# Side-chain substitutions in a minibinder against ribosomal protein uS11

The binder covers an exposed sheet on the small ribosomal subunit protein uS11, together with neighbouring loops and helices. Aromatic and aliphatic side chains occupy much of this surface, and lysines lie around its rim. The binder is a helical protein of 78 residues. All structures and binding outcomes here are predictions from modelled interfaces, not measurements.

Target sequence: MAQERKNTTTSKQLKKVTKAVPKGRIYVTATFNTTMVSVTDDVGNVICWSTAGEAGFSGSRKSTPYAATITVENAVNKARAFGMNTVDVFIKGPGPGRDVTLRVLRAQGIRVSMIADMTPDPHNGTRPRKAKHNK

Starting binder: GSISEEEVFELFELLKRLANRYRRYMMEKDPSEEAMELFMAFMQAVEEAGGGDDAGENLYNFAKKNPEKAREFIALLQ

Co-folded model of the target and the binder:
Amino acid sequence: MAQERKNTTTSKQLKKVTKAVPKGRIYVTATFNTTMVSVTDDVGNVICWSTAGEAGFSGSRKSTPYAATITVENAVNKARAFGMNTVDVFIKGPGPGRDVTLRVLRAQGIRVSMIADMTPDPHNGTRPRKAKHNK
Amino acid sequence: GSISEEEVFELFELLKRLANRYRRYMMEKDPSEEAMELFMAFMQAVEEAGGGDDAGENLYNFAKKNPEKAREFIALLQ
Repeated sequence: MAQERKNTTTSKQLKKVTKAVPKGRIYVTATFNTTMVSVTDDVGNVICWSTAGEAGFSGSRKSTPYAATITVENAVNKARAFGMNTVDVFIKGPGPGRDVTLRVLRAQGIRVSMIADMTPDPHNGTRPRKAKHNK
Repeated sequence: GSISEEEVFELFELLKRLANRYRRYMMEKDPSEEAMELFMAFMQAVEEAGGGDDAGENLYNFAKKNPEKAREFIALLQ
């Protein structure tokens, strides 16, 4: 039987899911303690993920920019196995995973179509805080 | 004891919904540090059971190999 026939309602068993997902979403939770990355299809169903613990970091090492970089790289490498080349990025939190995510995506040739910052801001939302001269 | 294929598939579907729900929870709410660590423990347990890049495959393997632990996470992360 061909495994490529996935539309029938009679197929209840888990099929190996290796279909192409050329556009998806990356959700980054970047806390002070660790970085978690979830990769989804374009409607939000999780297809792969990565954490600093999975990457072999423990304790205070989970909070380093290096651990965050490896965590994001691992998630992106998994996403590329699905043929992903374009992503929407959703980032939450102030940790080092926040800054490294866009750098890793660009370095790996992934097109970023949208960026949403979900970080709560106790001052005044997402607007610049101090100055017309700062980002 | 062994677990039927039908029960594995039911657990797998619940685990998929759990993963999707918690991903949204992390973005839309301010989870406690305890809740975040519990979800990270879940993610790590799934990765250990599956060992692949595909979360769906890893979730299925987790349900098959560790059904009681899978039920535990479903209850704790509800």

Each trial alters the parent, meaning the best design so far. Substitutions always refer to the binder.

## Trial 1: A19W

A19, in the binder's first helix, only grazes target V46 and W49. With tryptophan here, computed binding drops sharply. The variant has no reliable pose, and the likely reason is that an indole needs more room than this site offers.

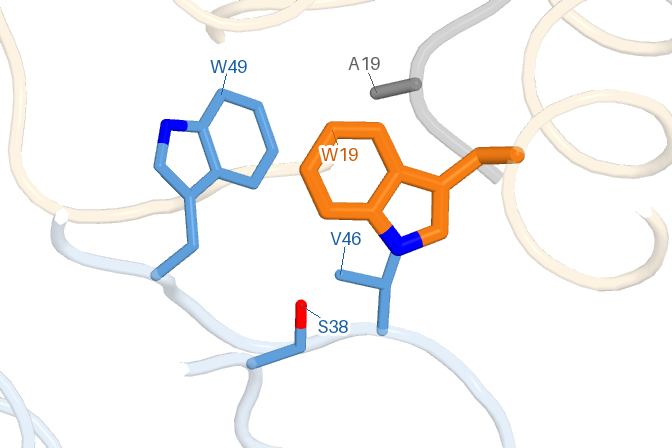
A19W beside target S38, V46 and W49, with the old side chain gray, the new one orange and the target's residues blue. Here and below, any dashes link polar atoms that lie close in one sampled model; the text goes by what most predictions agree on, which may be fewer bonds.

## Trial 2: M36I and Q44D

In the second helix, binder M36 rests on target T31, while Q44 lies just within reach of target G53 and E54. The double variant scores above the starting design and becomes the parent.

I36 makes only light contact, but D44 forms a hydrogen bond to target T51. Binder F39 gains packing on target M36, and binder D30 loses its salt bridge to target K92. A short carboxylate accepting a bond from threonine plausibly helps, although neither substitution is tested alone.

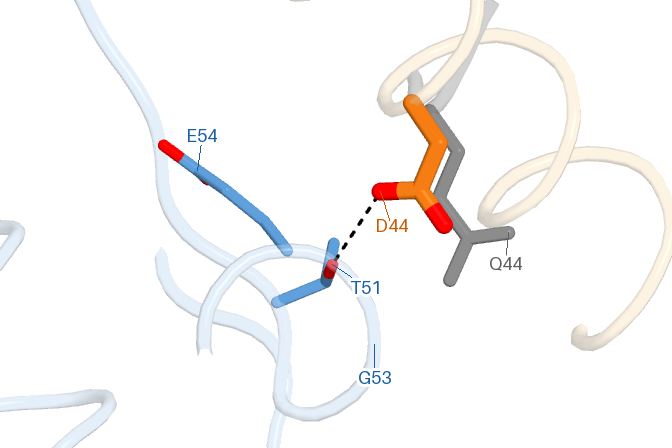
Q44D with target T51, G53 and E54.

## Trial 3: E47V

Binder E47, in the second helix, forms a salt bridge with target K78 but also lies against the like-charged target E54. The valine variant is expected to be a much weaker binder, and it cannot be placed with confidence. This charged patch probably needs a polar partner, and a β-branched residue may also unsettle the helix.

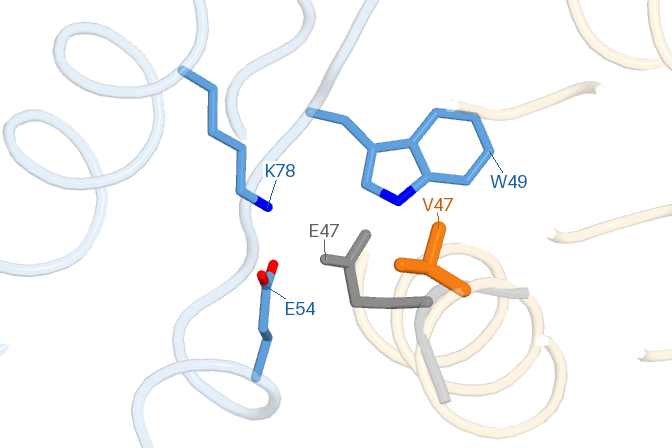
E47V, overlaid on the parent's pose, with target W49, E54 and K78.

## Trial 4: M27Q and I36L

Binder M27, late in the first helix, spreads across target Y27, V28, T29, F90, K92 and M118. Binder I36 brushes target T31, T34 and M36. The pair scores far below the parent and yields no dependable pose. Placing an amide on a largely nonpolar patch seems the likelier cause, but the leucine may contribute.

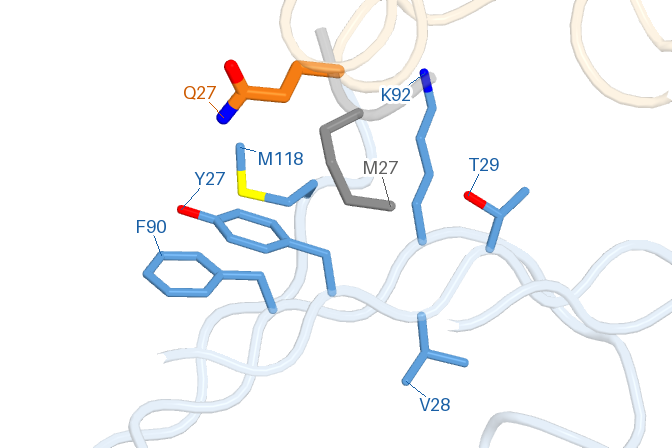
M27Q, overlaid on the parent's pose, with target Y27, V28, T29, F90, K92 and M118.

## Trial 5: R23T and K29P

R23, in the binder's first helix, lies across target Y27, S38, T40 and V46, with hydrogen bonds to Y27 and the G44 backbone. Binder K29, in the following loop, bonds through its backbone to target K92. Computed binding goes down, so the parent is kept.

T23 trades the arginine's hydrogen bonds for one to target S38, and P29 keeps the backbone bond. Binder M27 loses contact with target T29. Proline may strain the loop, but its effect cannot be separated from the threonine's.

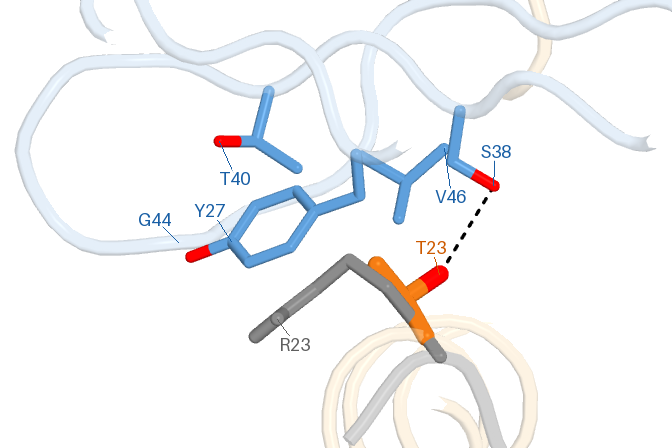
R23T with target Y27, S38, T40, G44 and V46.

## Trial 6: M26K and D53I

M26, in the binder's first helix, makes a backbone hydrogen bond to target K92, and binder D53, in the second loop, leans on target K78. Together the substitutions send computed binding steeply down, leaving no trustworthy pose. Either could be responsible: one brings positive charge near a lysine, and the other removes a polar side chain from beside a lysine.

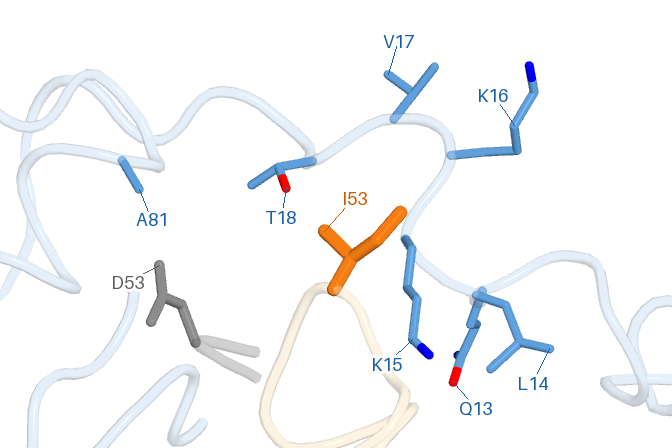
D53I, overlaid on the parent's pose, with target Q13 through T18 and A81.

## Trial 7: M40E

M40, in the binder's second helix, sits against target T34, M36 and T51. Glutamate raises computed binding, and this variant becomes the parent.

E40 preserves that packing while adding a hydrogen bond to target T34 and a salt bridge to target K62. Its methylenes apparently stand in for methionine, while its carboxylate engages polar groups that methionine leaves unused.

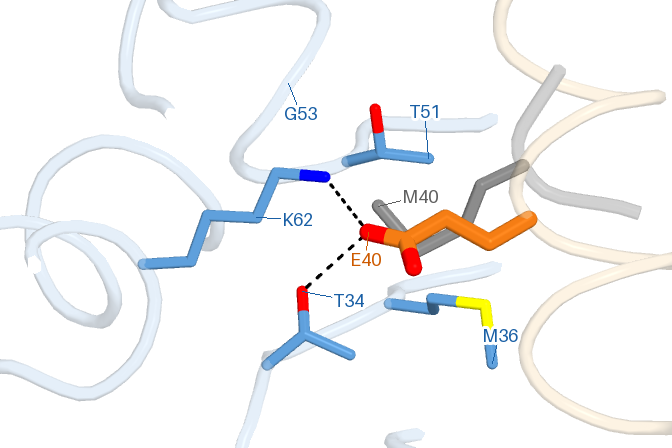
M40E with target T34, M36, T51, G53 and K62.

## Trial 8: D53Q and D54R

In the binder's second loop, D53 now skims target I47, C48 and F82, and D54 rests on F82. The variant is expected to bind far more weakly, and its placement is uncertain. Losing both acids and adding an arginine probably suits the nearby target lysines poorly, though the longer side chains could also disturb the loop.

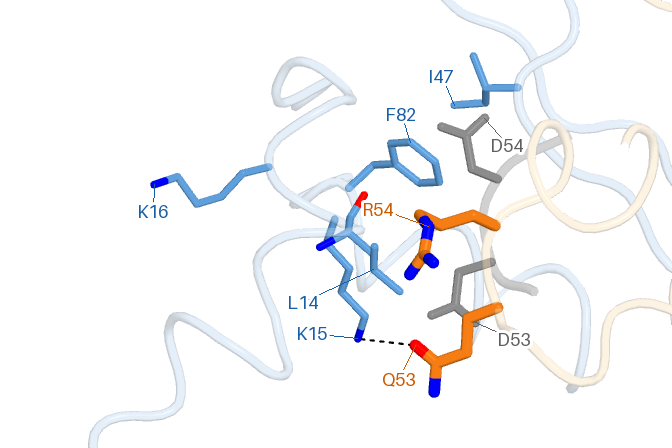
D53Q and D54R with target L14, K15, K16, I47 and F82.

## Trial 9: E28D

E28, in the binder's first loop, makes marginal contact with target K92. Computed binding is essentially unchanged, and the parent stays. D28 only grazes target K92 and M118, suggesting that the length of this acid matters little.

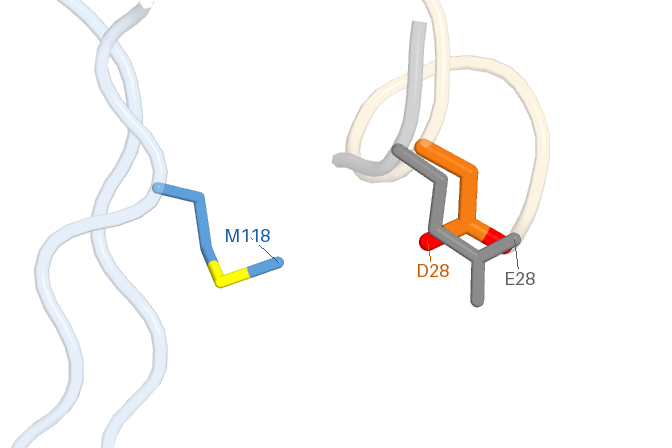
E28D with target M118.

## Trial 10: R23T and E47Q

Binder R23 still hydrogen-bonds to target Y27 and the G44 backbone. Binder E47 contacts target W49 and sits between target E54 and K78. This combination scores above the parent and replaces it.

T23 bonds to target S38, and binder N20 gains a bond to target N45. Q47 stays against target E54 and hydrogen-bonds to K78. The amide plausibly relieves repulsion while remaining polar, as valine does not. Since R23T also appears in the weaker variant of trial 5, its own contribution is unresolved.

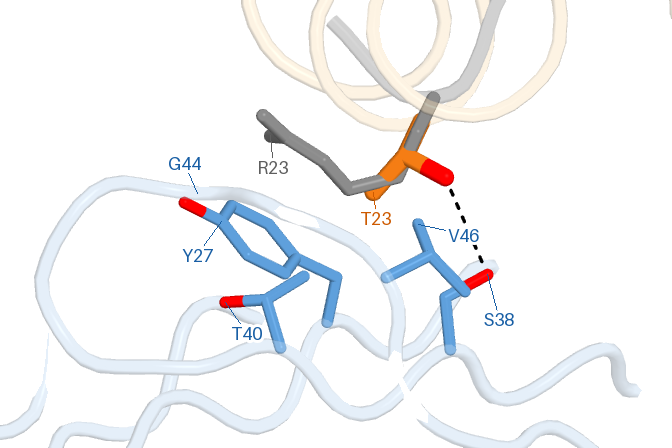
R23T with target Y27, S38, T40, G44 and V46.

## Trial 11: P31V and L59M

P31, in the binder's first loop, scarcely reaches target K92, while L59, in the third helix, lies on target W49. Computed binding goes up, and both substitutions are carried forward.

V31 and M59 keep the same partners. Binder M26 gains packing on target M36 and binder E28 a backbone bond to target K92, while binder M27 loses some contacts. A more flexible loop or a better fit on the indole could help, but the contacts offer no clear explanation.

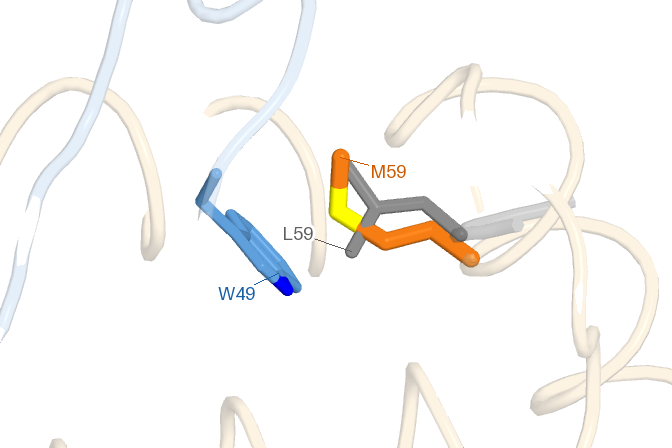
L59M with target W49.

## Trial 12: Q47H and D53N

Binder Q47 lies against target E54, and binder D53 against target K78. The variant scores about level with the parent, which is retained. H47 and N53 keep those contacts, and binder M43 regains a backbone bond to target W49. Both positions seem to accept polar side chains without a negative charge.

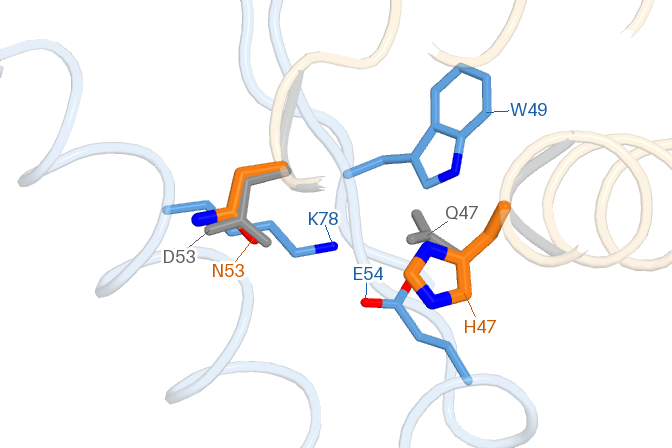
Q47H and D53N with target W49, E54 and K78.

## Trial 13: R24N and A55K

R24, in the binder's first helix, lightly touches target Y27 and G44. Binder A55, at the start of the third helix, nestles against target C48 and W49 and makes a backbone hydrogen bond with target I47. A much weaker binder is predicted.

N24 gains a bond to target Y27. K55 keeps the backbone bond and packs more widely, but brings its charge near target K78. Crowding and repulsion there are plausible causes, although R24N may share the cost.

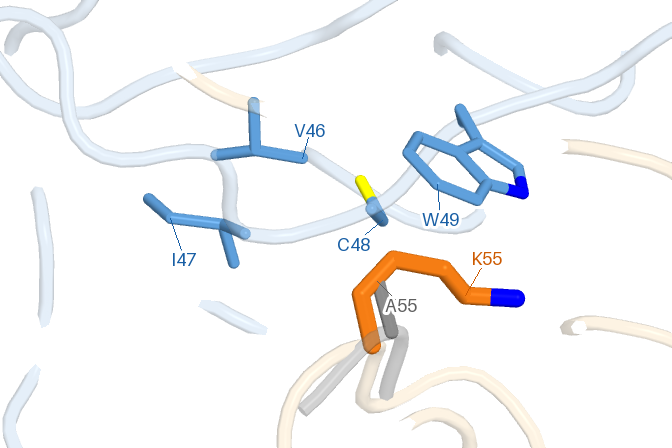
A55K with target V46, I47, C48 and W49.

## Trial 14: N20L and T23L

In the binder's first helix, N20 hydrogen-bonds to target N45 and the V46 backbone, while T23 bonds to target S38 and packs on Y27. The double leucine variant scores below the parent.

L20 touches target G44, and L23 packs on target Y27 and S38. Neither can form side-chain hydrogen bonds, which probably outweighs the packing gained elsewhere.

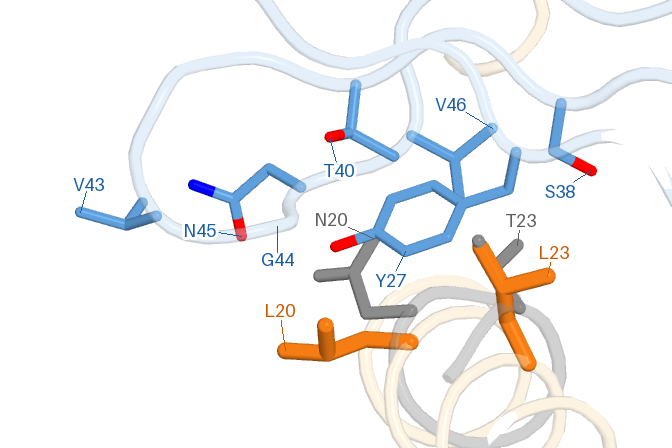
N20L and T23L with target Y27, S38, T40 and V43 through V46.

## Trial 15: A19L and A55Y

Both binder alanines face target W49, with A19 also near target V46 and A55 bonded to the target I47 backbone. Computed binding falls a long way.

The larger side chains make contact, but the bond to I47 disappears, and binder D53 and D54 lose touch with target K78 and F82. Added bulk probably displaces the loop. This fits the earlier enlargements at both positions without showing which matters more.

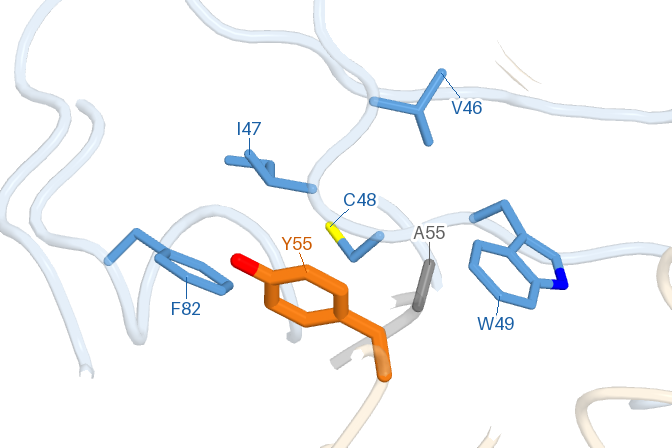
A55Y with target V46, I47, C48, W49 and F82.

## Trial 16: T23E

Binder T23 packs on target Y27 and hydrogen-bonds to target S38. Glutamate is expected to make a weaker binder. E23 retains the bond to S38 but loses the tyrosine contact, suggesting that this site rewards packing on the ring as well as hydrogen bonding.

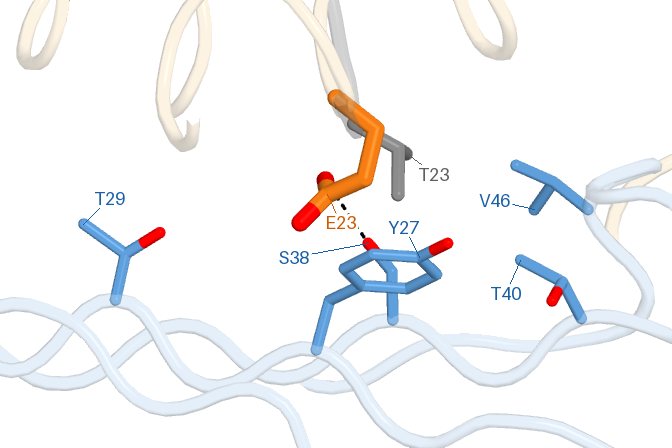
T23E with target Y27, T29, S38, T40 and V46.

## Trial 17: E5R and E57A

E5, in the binder's first helix, and E57, in its third, make no lasting contact with the target. Computed binding hardly moves, and the parent is kept. R5 and A57 likewise stay clear of the target, which probably explains the indifference.

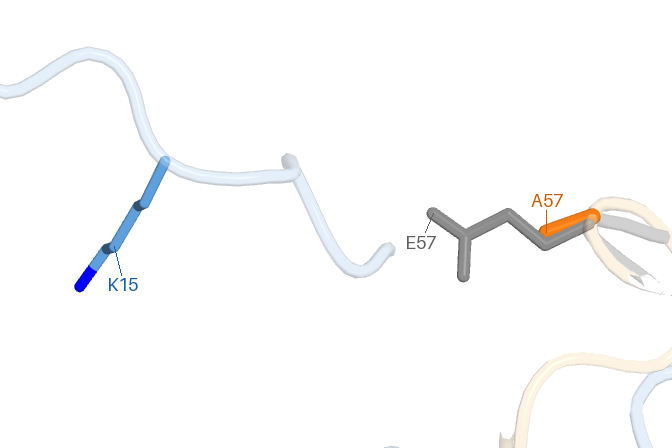
E57A with target K15.

## The resulting design

The best design is that of trial 11, carrying R23T, P31V, M36I, M40E, Q44D, E47Q and L59M. Its modelled interface is confident, and it scores far above the starting design.

Final binder: GSISEEEVFELFELLKRLANRYTRYMMEKDVSEEAIELFEAFMDAVQEAGGGDDAGENMYNFAKKNPEKAREFIALLQ

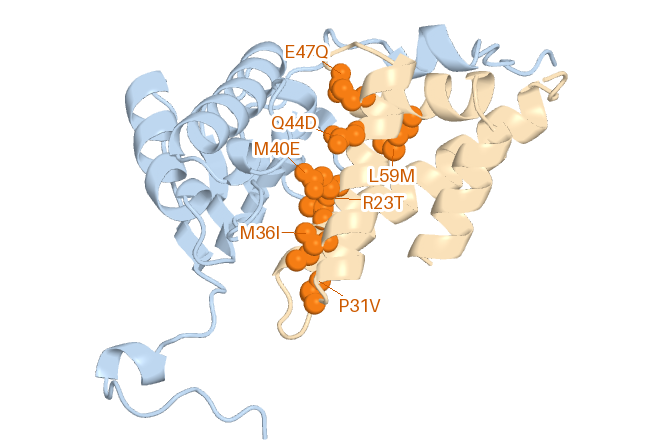
The final complex, with the target pale blue, the binder pale orange and side chains that differ from the start as orange spheres.

## What the target asks of a binder

The predictions favor nonpolar side chains over the target's hydrophobic patches. Binder M43, V46 and M59 cover target W49, binder M27 spans target Y27, F90 and M118, and binder M26 and I36 meet target M36. Alanine is preferred at binder positions 19 and 55, the latter with its backbone bonded to target I47.

Around these patches, the predictions favor well-matched polar groups. The clearest case is binder E40, which reaches target T34 and K62. Binder N20 pairs with target N45 and the V46 backbone, and binder D44 with target T51. Binder position 23 appears to need both packing on target Y27 and a hydrogen bond, as threonine or arginine provides. Glutamine or histidine suits binder position 47 beside target E54, and aspartate or asparagine suits binder position 53 beside target K78.

The modelled results argue against tryptophan at binder position 19, valine at 47 and glutamate at 23. On the less certain evidence of paired substitutions, they also discourage bulk at 55, a polar residue at 27, leucines at 20 and 23, and new positive charge near the target's lysines.